Varying a minibinder against a HicB-like antitoxin

The surface our binder covers is formed by a helix of the target, a short strand beside it, and the loop leading into that strand. The helix presents a mixture of acidic and hydrophobic side chains. The target is a HicB-like antitoxin domain-containing protein from Bacillaceae, and our sequence may be just one domain of it.

Here is the target: MTQYPVIYYYEARVMKEDYTMHVVFPDLKAVGLSASTAGNDREDAREAAQDLLAIAIDMAVDEGKTMPEATPIEKVDIAQFYVEEEVGKPFRIEVEYISV

And here is the starting minibinder, 93 residues long: SVAEATRILVKAIIAYLLRQPGVSLRTVHILRDLNRAANEADYERIKSGLEALIETLKEEGVDTSVVERLSDKTIDVIENGNTDIDLDALLNN

Structure prediction before any mutation:
Amino acid sequence: MTQYPVIYYYEARVMKEDYTMHVVFPDLKAVGLSASTAGNDREDAREAAQDLLAIAIDMAVDEGKTMPEATPIEKVDIAQFYVEEEVGKPFRIEVEYISV
Amino acid sequence: SVAEATRILVKAIIAYLLRQPGVSLRTVHILRDLNRAANEADYERIKSGLEALIETLKEEGVDTSVVERLSDKTIDVIENGNTDIDLDALLNN
Repeated sequence: MTQYPVIYYYEARVMKEDYTMHVVFPDLKAVGLSASTAGNDREDAREAAQDLLAIAIDMAVDEGKTMPEATPIEKVDIAQFYVEEEVGKPFRIEVEYISV
Repeated sequence: SVAEATRILVKAIIAYLLRQPGVSLRTVHILRDLNRAANEADYERIKSGLEALIETLKEEGVDTSVVERLSDKTIDVIENGNTDIDLDALLNN
């Protein structure tokens, strides 16, 4: 079972006293998954990450593509994806492995 | 076949949206359900999922023009059996 690291960026919402989360898979751009998703809840964000990974795997199979190798979690460069993505100024960043 | 053409179109919608920045959580869940419906050739779930997708995108202020064109063609395939697809025209026009 292949697992991929996902980055959660927590961003304060300007108009409210809560936050939103951006979910980024550093390895999945190679199979066409450039989107980040947002949510207000770590559990919803994890579920969305699982959904994204499942979709990415299914689409790679359909297109005859090989899934990219997963970056080991300790080698994930959160600064690269923080700067290059549409993520604002996160106040908290978390990383975990996702599998389906 | 109708099932295969439908599957191609739904997957094109999913791929198109997942390349856009900032796809919402609600949209991701709808796309997961659509992907499963397409794999199962569940035409009723495909049509209702496309309606929910477009409504959600509009509520979020996302441009729906490409998704609507692909959705309209998907419905044409399901209801009328018109399985000839020009993805380049649908995506770029």

Every structure and every effect on binding here is a computed, presumably reasonable guess, and none is a measurement.

The binder meets the target with its first two helices and the loop between them. A script makes each variant by changing the best binder so far, which I call the incumbent.

We begin with leucine in place of Arg7 and aspartate in place of Leu25. Arg7, in the first helix, forms a salt bridge with target Asp62. Leu25, in the second, hydrogen-bonds through its backbone to target Thr37 and Ala38 and rests against Ala38, Gly39, Asp44 and Ala48. This variant is predicted to be less able to bind, so we drop it. The salt bridge is gone, and the new aspartate sits near target Asp44. Lost attraction and added repulsion may both contribute.

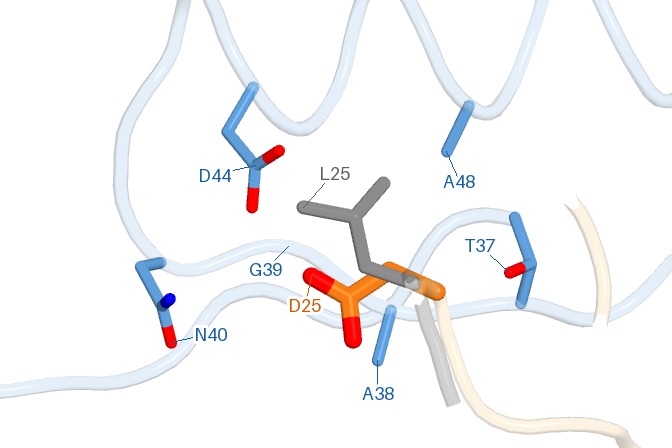
Aspartate in place of Leu25 near target Ala38 and Asp44, with the old side chain gray, the new one orange and the target's residues blue. Each close-up shows one of several predicted models, with close polar atoms joined by dashes; the text counts only contacts that most of the models share.

Next come methionine in place of Gln20, a loop residue that grazes target Ala35, and lysine in place of Leu25, beside the target's strand. The modelled complex binds about as tightly as the incumbent, which stays. Lysine forms a salt bridge with target Asp44, but binder Val23 loses its backbone bond to target Ser36, and binder Val28 leaves target Ala48. Perhaps gain and loss cancel.

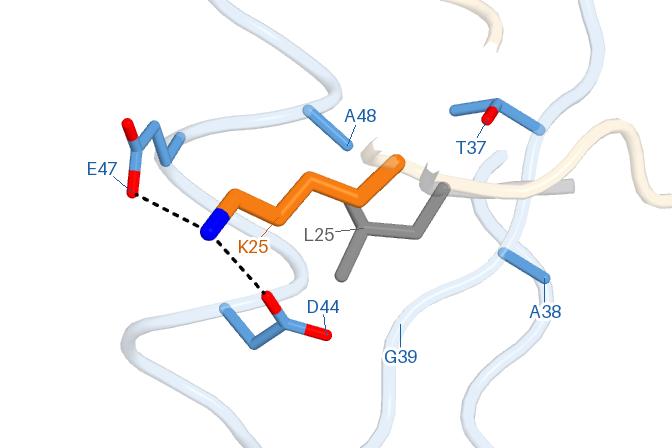
Lysine in place of Leu25, with target Ala38, Asp44 and Glu47.

In the first helix, we put glutamine in place of Ile14 and lysine in place of Leu18. Ile14 brushes target Ile55 and Met59. Leu18 nestles among target Leu33, Leu52 and Ile55, its backbone bonded to that of Ser34 and Ala35. In the prediction, this pair seems highly unfavorable to binding, and it is discarded. No reliable placement emerges, plausibly because polar groups shed water at a cost when they face a hydrophobic patch.

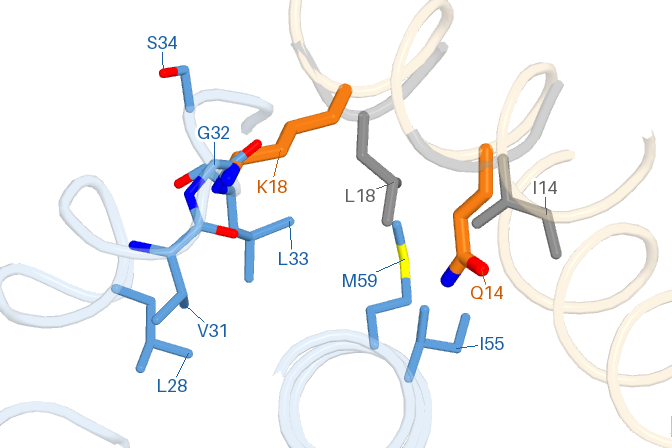
Lysine in place of Leu18 and glutamine in place of Ile14, laid onto the incumbent's pose near target Leu33, Ile55 and Met59.

Now take phenylalanine in place of both Leu25 and His29, proline in place of Ala41 and serine in place of Asp72. Leu25 adjoins the target's strand, His29 lies against target Glu47 and Ala48 and hydrogen-bonds to Asp51, and the other two make no lasting contact. The predicted advantage goes to the incumbent. The ring at 25 keeps only target Ala38, the ring at 29 skims target Asp44, and binder Val28 loses its packing. Together, the rings may fit this face poorly.

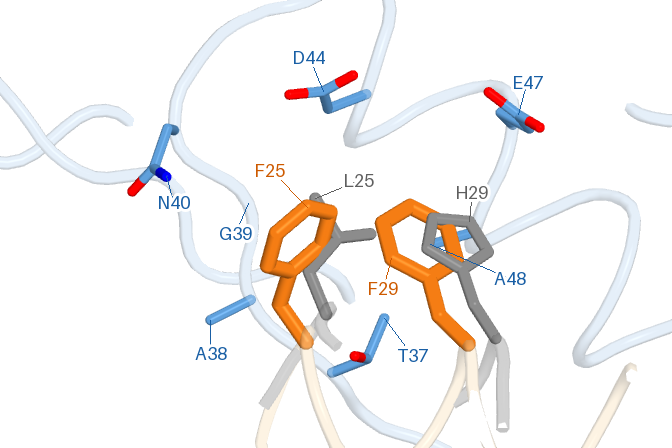
Phenylalanine in place of Leu25 and His29, with target Ala38, Asp44 and Ala48.

The next variant has tryptophan in place of Leu18, histidine in place of Pro21, lysine in place of His29 and aspartate in place of Asn35. On the target, these old residues respectively meet the hydrophobic patch, graze Glu86, bond to Asp51 and bond to Asp58. After these changes, the binder is expected to bind far more loosely, and we keep the incumbent. The pose is uncertain, though crowding by tryptophan and repulsion from target Asp58 are reasonable suspects.

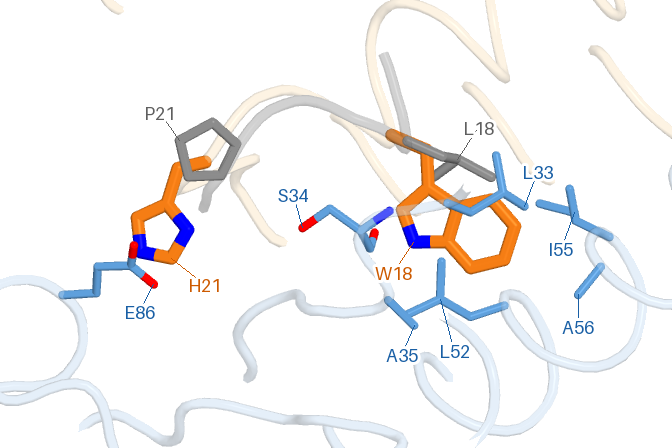
Tryptophan in place of Leu18 and histidine in place of Pro21, with target Leu33, Ile55 and Glu86.

In the second helix, we try isoleucine in place of Leu31, which brushes target Ile55, and valine in place of Asn35, the partner of target Asp58. So, against the incumbent, the variant is computed to bind much more weakly, and is set aside. There is no dependable pose to inspect. Valine's side chain cannot hydrogen-bond, and two beta-branched residues might also unsettle the helix.

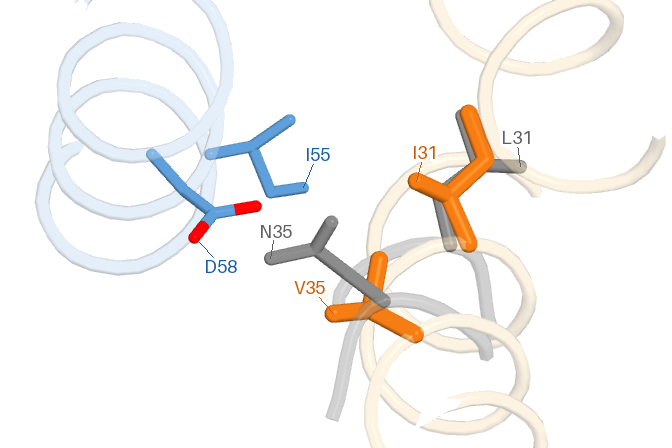
Valine in place of Asn35 and isoleucine in place of Leu31, with target Ile55 and Asp58.

Consider valine in place of Ile14, serine in place of Ala15, phenylalanine in place of Leu31 and glutamine in place of Asn35. The first three lightly touch target Ile55 or Met59, while Asn35 bonds to target Asp58. These changes are predicted to leave the binder less able to bind, and none is kept. Without a trustworthy pose, the contacts cannot tell us why.

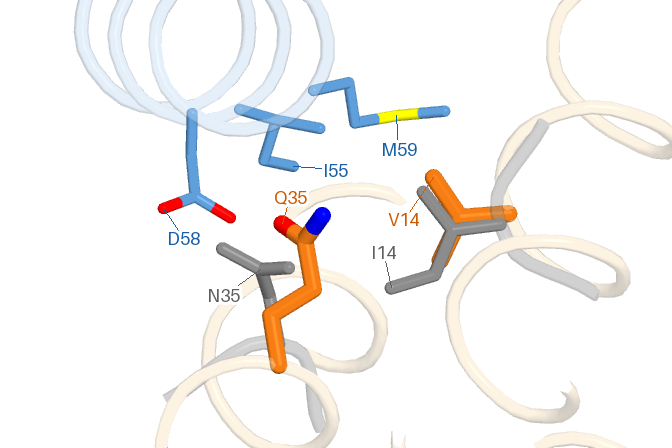
Glutamine in place of Asn35 and valine in place of Ile14, laid onto the incumbent's pose near target Ile55, Asp58 and Met59.

Next we have aspartate in place of Leu17, methionine in place of Arg19, alanine in place of Val28 and glutamate in place of Arg32. Leu17 and Arg19 graze the target's loop, Val28 rests on target Ala48 and Leu52, and Arg32 pairs with target Asp51. The modelled complex binds less tightly than the incumbent, which remains. Its geometry is unresolved, but turning a salt bridge into a meeting of acids probably hurts, as may shrinking the valine.

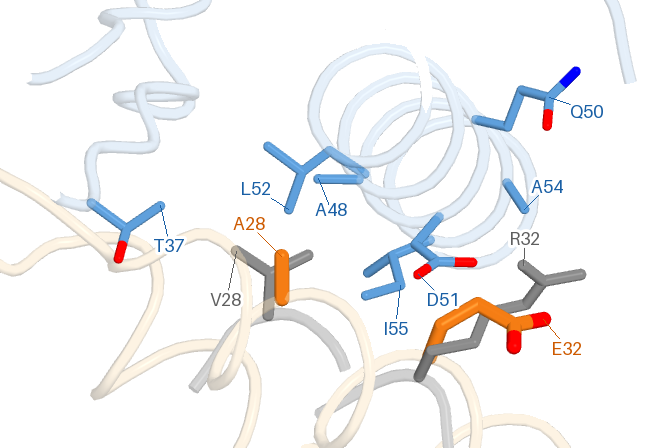
Glutamate in place of Arg32 and alanine in place of Val28, with target Ala48, Asp51 and Leu52.

Now come lysine in place of Arg7, serine in place of Leu18, leucine in place of Arg19 and phenylalanine in place of Leu25. The old residues meet the target's Asp62, hydrophobic patch, loop and strand, respectively. This combination seems about inconsequential for predicted binding, so the incumbent stands. The binder shifts: lysine retains the bridge to target Asp62, serine bonds to the backbone of target Ala30, and phenylalanine settles among target Val23, Ala35, Asp44, Ala45 and Ala48. That new packing may offset the loss of binder Leu18.

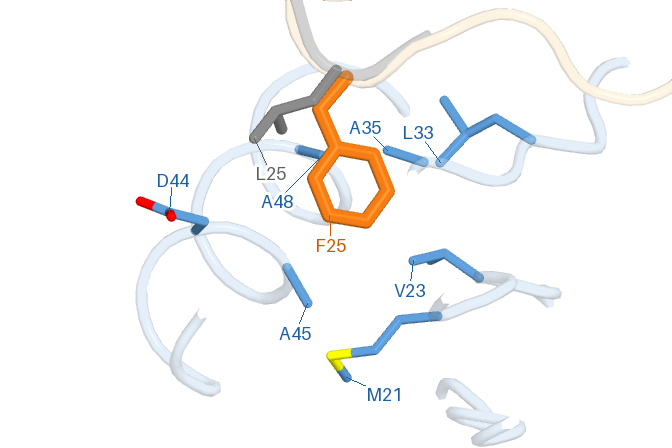
Phenylalanine in place of Leu25, with target Val23, Ala35, Asp44, Ala45 and Ala48.

We then put methionine in place of Arg32 and aspartate in place of Asn35, the partners of target Asp51 and Asp58. The incumbent has a large predicted advantage. The variant finds no convincing pose. Removing a positive charge and adding a negative one presumably suits this acidic helix badly.

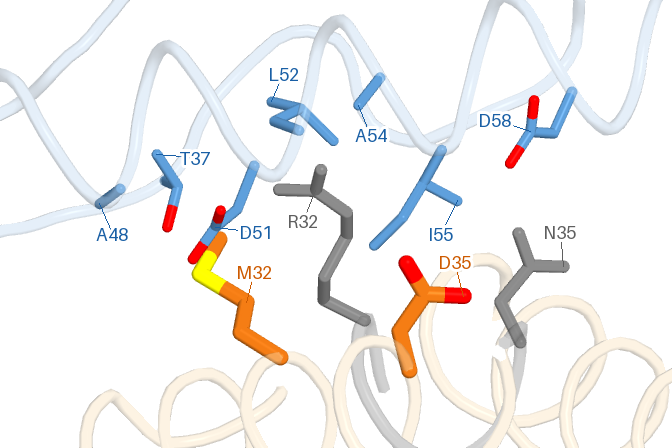
Methionine in place of Arg32 and aspartate in place of Asn35, with target Asp51 and Asp58.

Along the same binder helix, take glutamine in place of His29, which touches target Glu47, Ala48 and Asp51, and valine in place of Arg36, which has no steady partner. After these changes, the binder is expected to bind tighter, and it becomes the incumbent. Glutamine only grazes target Asp51 and valine makes no lasting contact, so the contacts do not explain the gain.

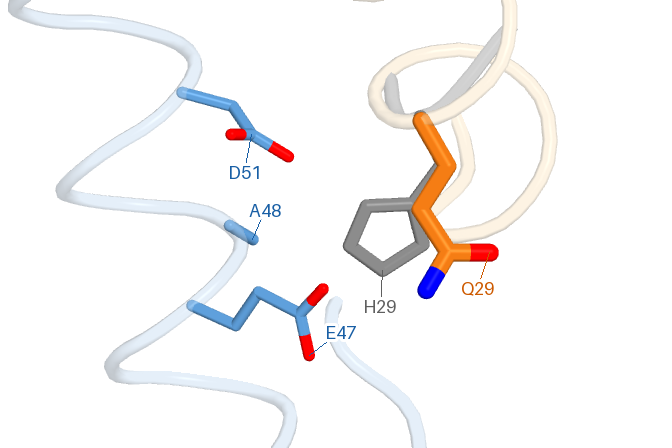
Glutamine in place of His29, with target Glu47, Ala48 and Asp51.

On this background, we try histidine in place of Arg19 and aspartate in place of Leu25. Arg19 now lies against target Gly32, with a backbone hydrogen bond to Ser34, and Leu25 touches target Ala38, Asp44 and Ala48. So, versus the incumbent, the variant is predicted to bind far more weakly, and is dropped. Its placement is uncertain, but repulsion from target Asp44 is again a candidate.

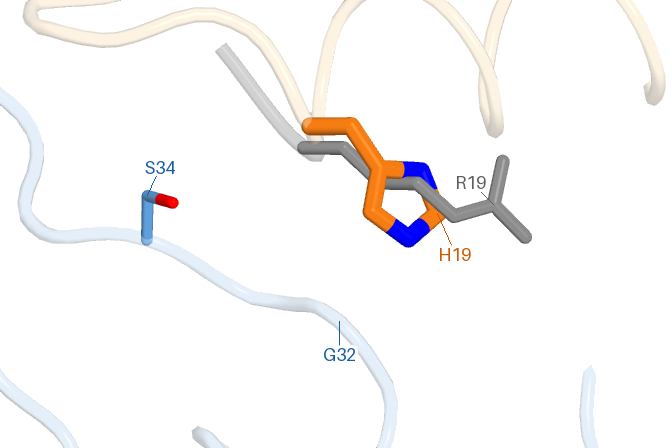
Histidine in place of Arg19, laid onto the incumbent's pose near target Gly32 and Ser34.

Next are methionine in place of Gln20, currently without a steady contact, and glutamate in place of Leu25, next to target Asp44. The computation leaves this binder less able to bind, so neither change stays. Glutamate makes a backbone bond to target Ala38 but brings its charge close to Asp44. The same methionine with lysine at 25 tied earlier, which points toward charge as the cause, although the backgrounds differ.

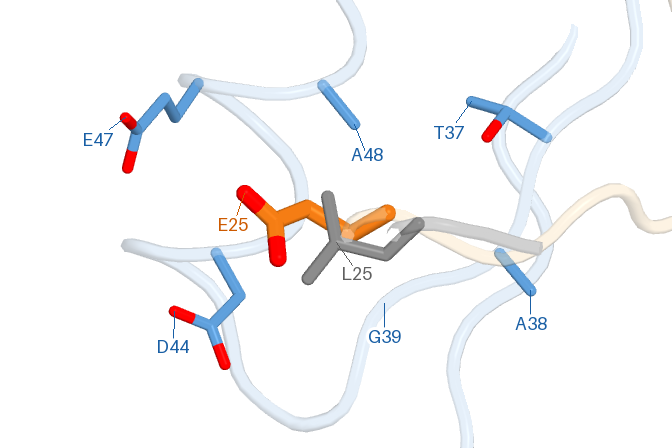
Glutamate in place of Leu25, with target Ala38, Gly39 and Asp44.

Now we put aspartate in place of binder Val23, whose backbone bonds to target Thr37, and histidine in place of Asn35, which bonds to target Asp58. The modelled complex binds far less tightly than the incumbent, and is discarded. Aspartate still makes backbone bonds to the strand, but histidine touches target Asp58 without a hydrogen bond, and binder Leu18 and Val28 lose some packing. Any of these losses could matter.

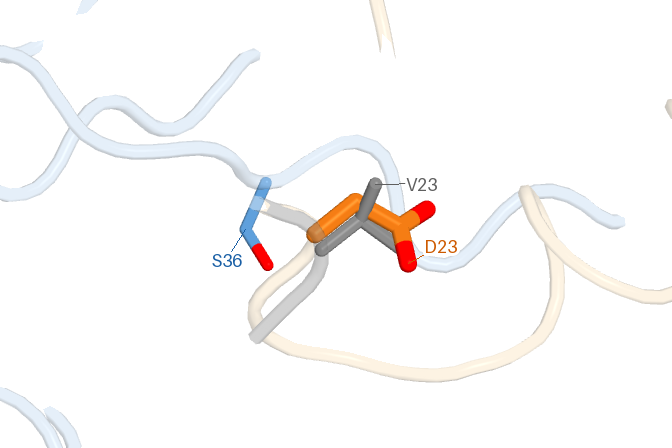
Aspartate in place of Val23, with target Ser36.

Consider lysine in place of Arg19, isoleucine in place of Leu25, tyrosine in place of Asn35 and arginine back in place of Val36. The first three meet the target at Gly32, around Ala38 and at Asp58, while Val36 has no steady partner. In the prediction this set seems favorable to binding, and it becomes the incumbent. The pose shifts, with salt bridges from lysine to target Glu63 and from arginine to target Asp51. Isoleucine rests on target Ala38, and tyrosine keeps the hydrogen bond to target Asp58 while covering Ala54 and Ile55. Charge pairing and broader packing probably help, though no single change can take the credit.

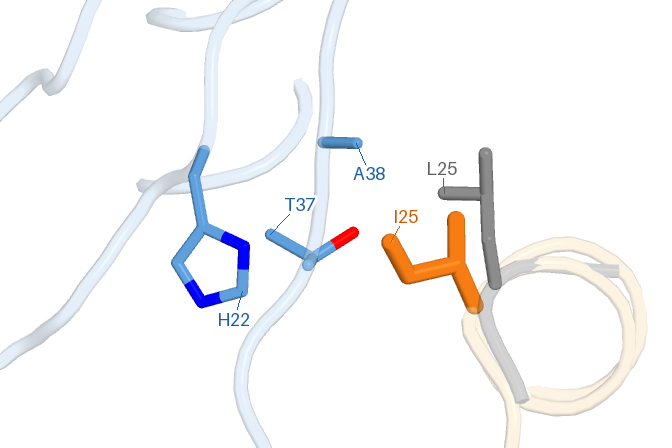
Isoleucine in place of Leu25, with the old binder laid onto the new pose near target His22, Thr37 and Ala38.

Next come isoleucine in place of binder Ala38, in the second helix, and glutamate in place of Val62, in a loop. Neither old residue has a lasting target contact. The predicted advantage goes to the variant, our new incumbent. The new residues lack steady contacts too, but binder Leu18 and Lys19 gain backbone bonds to target Ser34 and binder Ile25 reaches target Thr37, while binder Arg7 loses a salt bridge and Gln29 a hydrogen bond. The effect is presumably indirect.

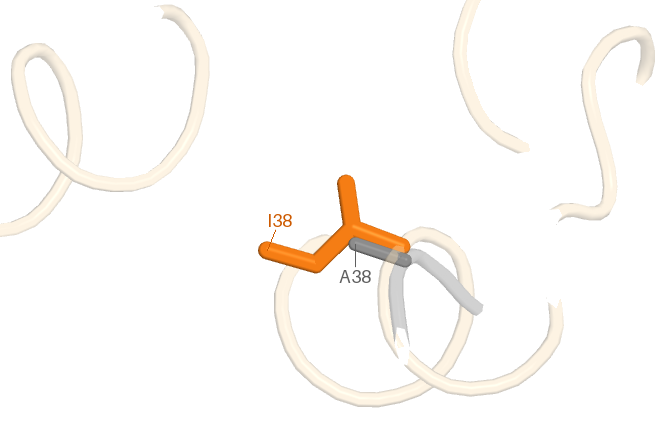
Isoleucine in place of binder Ala38, with no target residue near enough to draw.

We then try arginine in place of Lys19 and tyrosine in place of Ile25. Lys19 touches target Gly32, Ser34 and Met59 and pairs with Glu63, close to the like charge of target Lys65. Ile25 rests on target Thr37 and Ala38. So, against the incumbent, this variant is computed to bind more weakly, and is not kept. The new residues have nearly the same partners, leaving the loss unexplained.

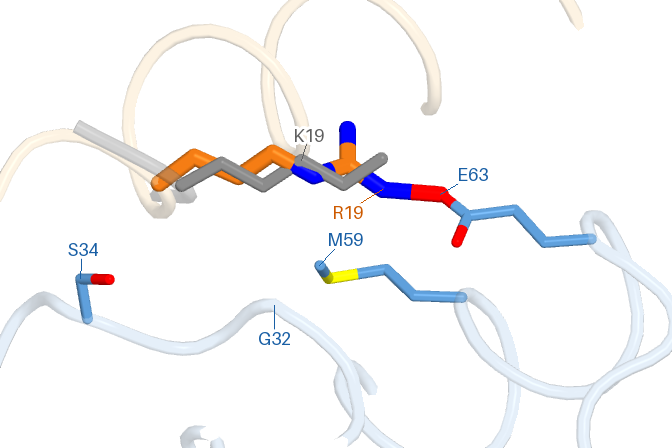
Arginine in place of Lys19, with target Gly32, Ser34, Met59 and Glu63.

The best design overall therefore carries Lys19, Ile25, Gln29, Tyr35, Ile38 and Glu62. It is predicted to bind far better than the start, with a confidently modelled interface.

Here is its sequence: SVAEATRILVKAIIAYLLKQPGVSIRTVQILRDLYRAINEADYERIKSGLEALIETLKEEGEDTSVVERLSDKTIDVIENGNTDIDLDALLNN

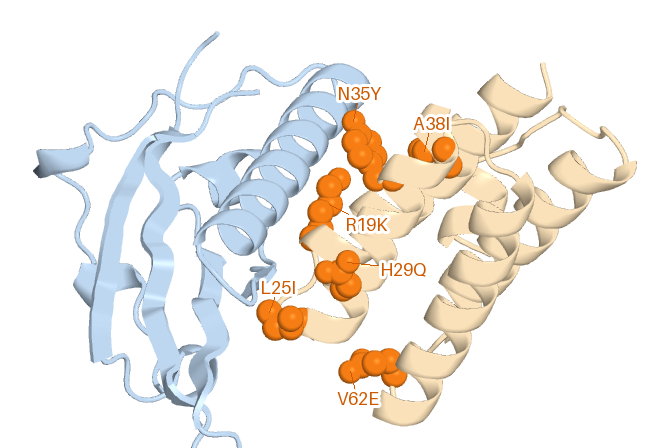
The final complex, with the target pale blue, the binder pale orange and side chains that differ from the start as orange spheres.

What, then, does this target want? The predictions favor positive charges along its acidic helix: binder Lys11 facing target Asp58 and Asp62, Lys19 facing target Glu63, Arg32 facing target Asp51, and Arg36 facing target Glu47 and Asp51. At binder position 35 they favor tyrosine, which both packs and hydrogen-bonds. Along the target's loop and strand they favor moderate hydrophobic side chains, namely binder Leu18, Val23, Ile25 and Val28, with backbone bonds to target Ser34 and Ala35.

They disfavor variants with acids at binder positions 23, 25, 32 or 35, lysine or tryptophan at 18, or valine, glutamine or histidine at 35, and no variant with a ring at 25 comes out ahead. Because the changes always come in groups, each of these preferences remains an inference.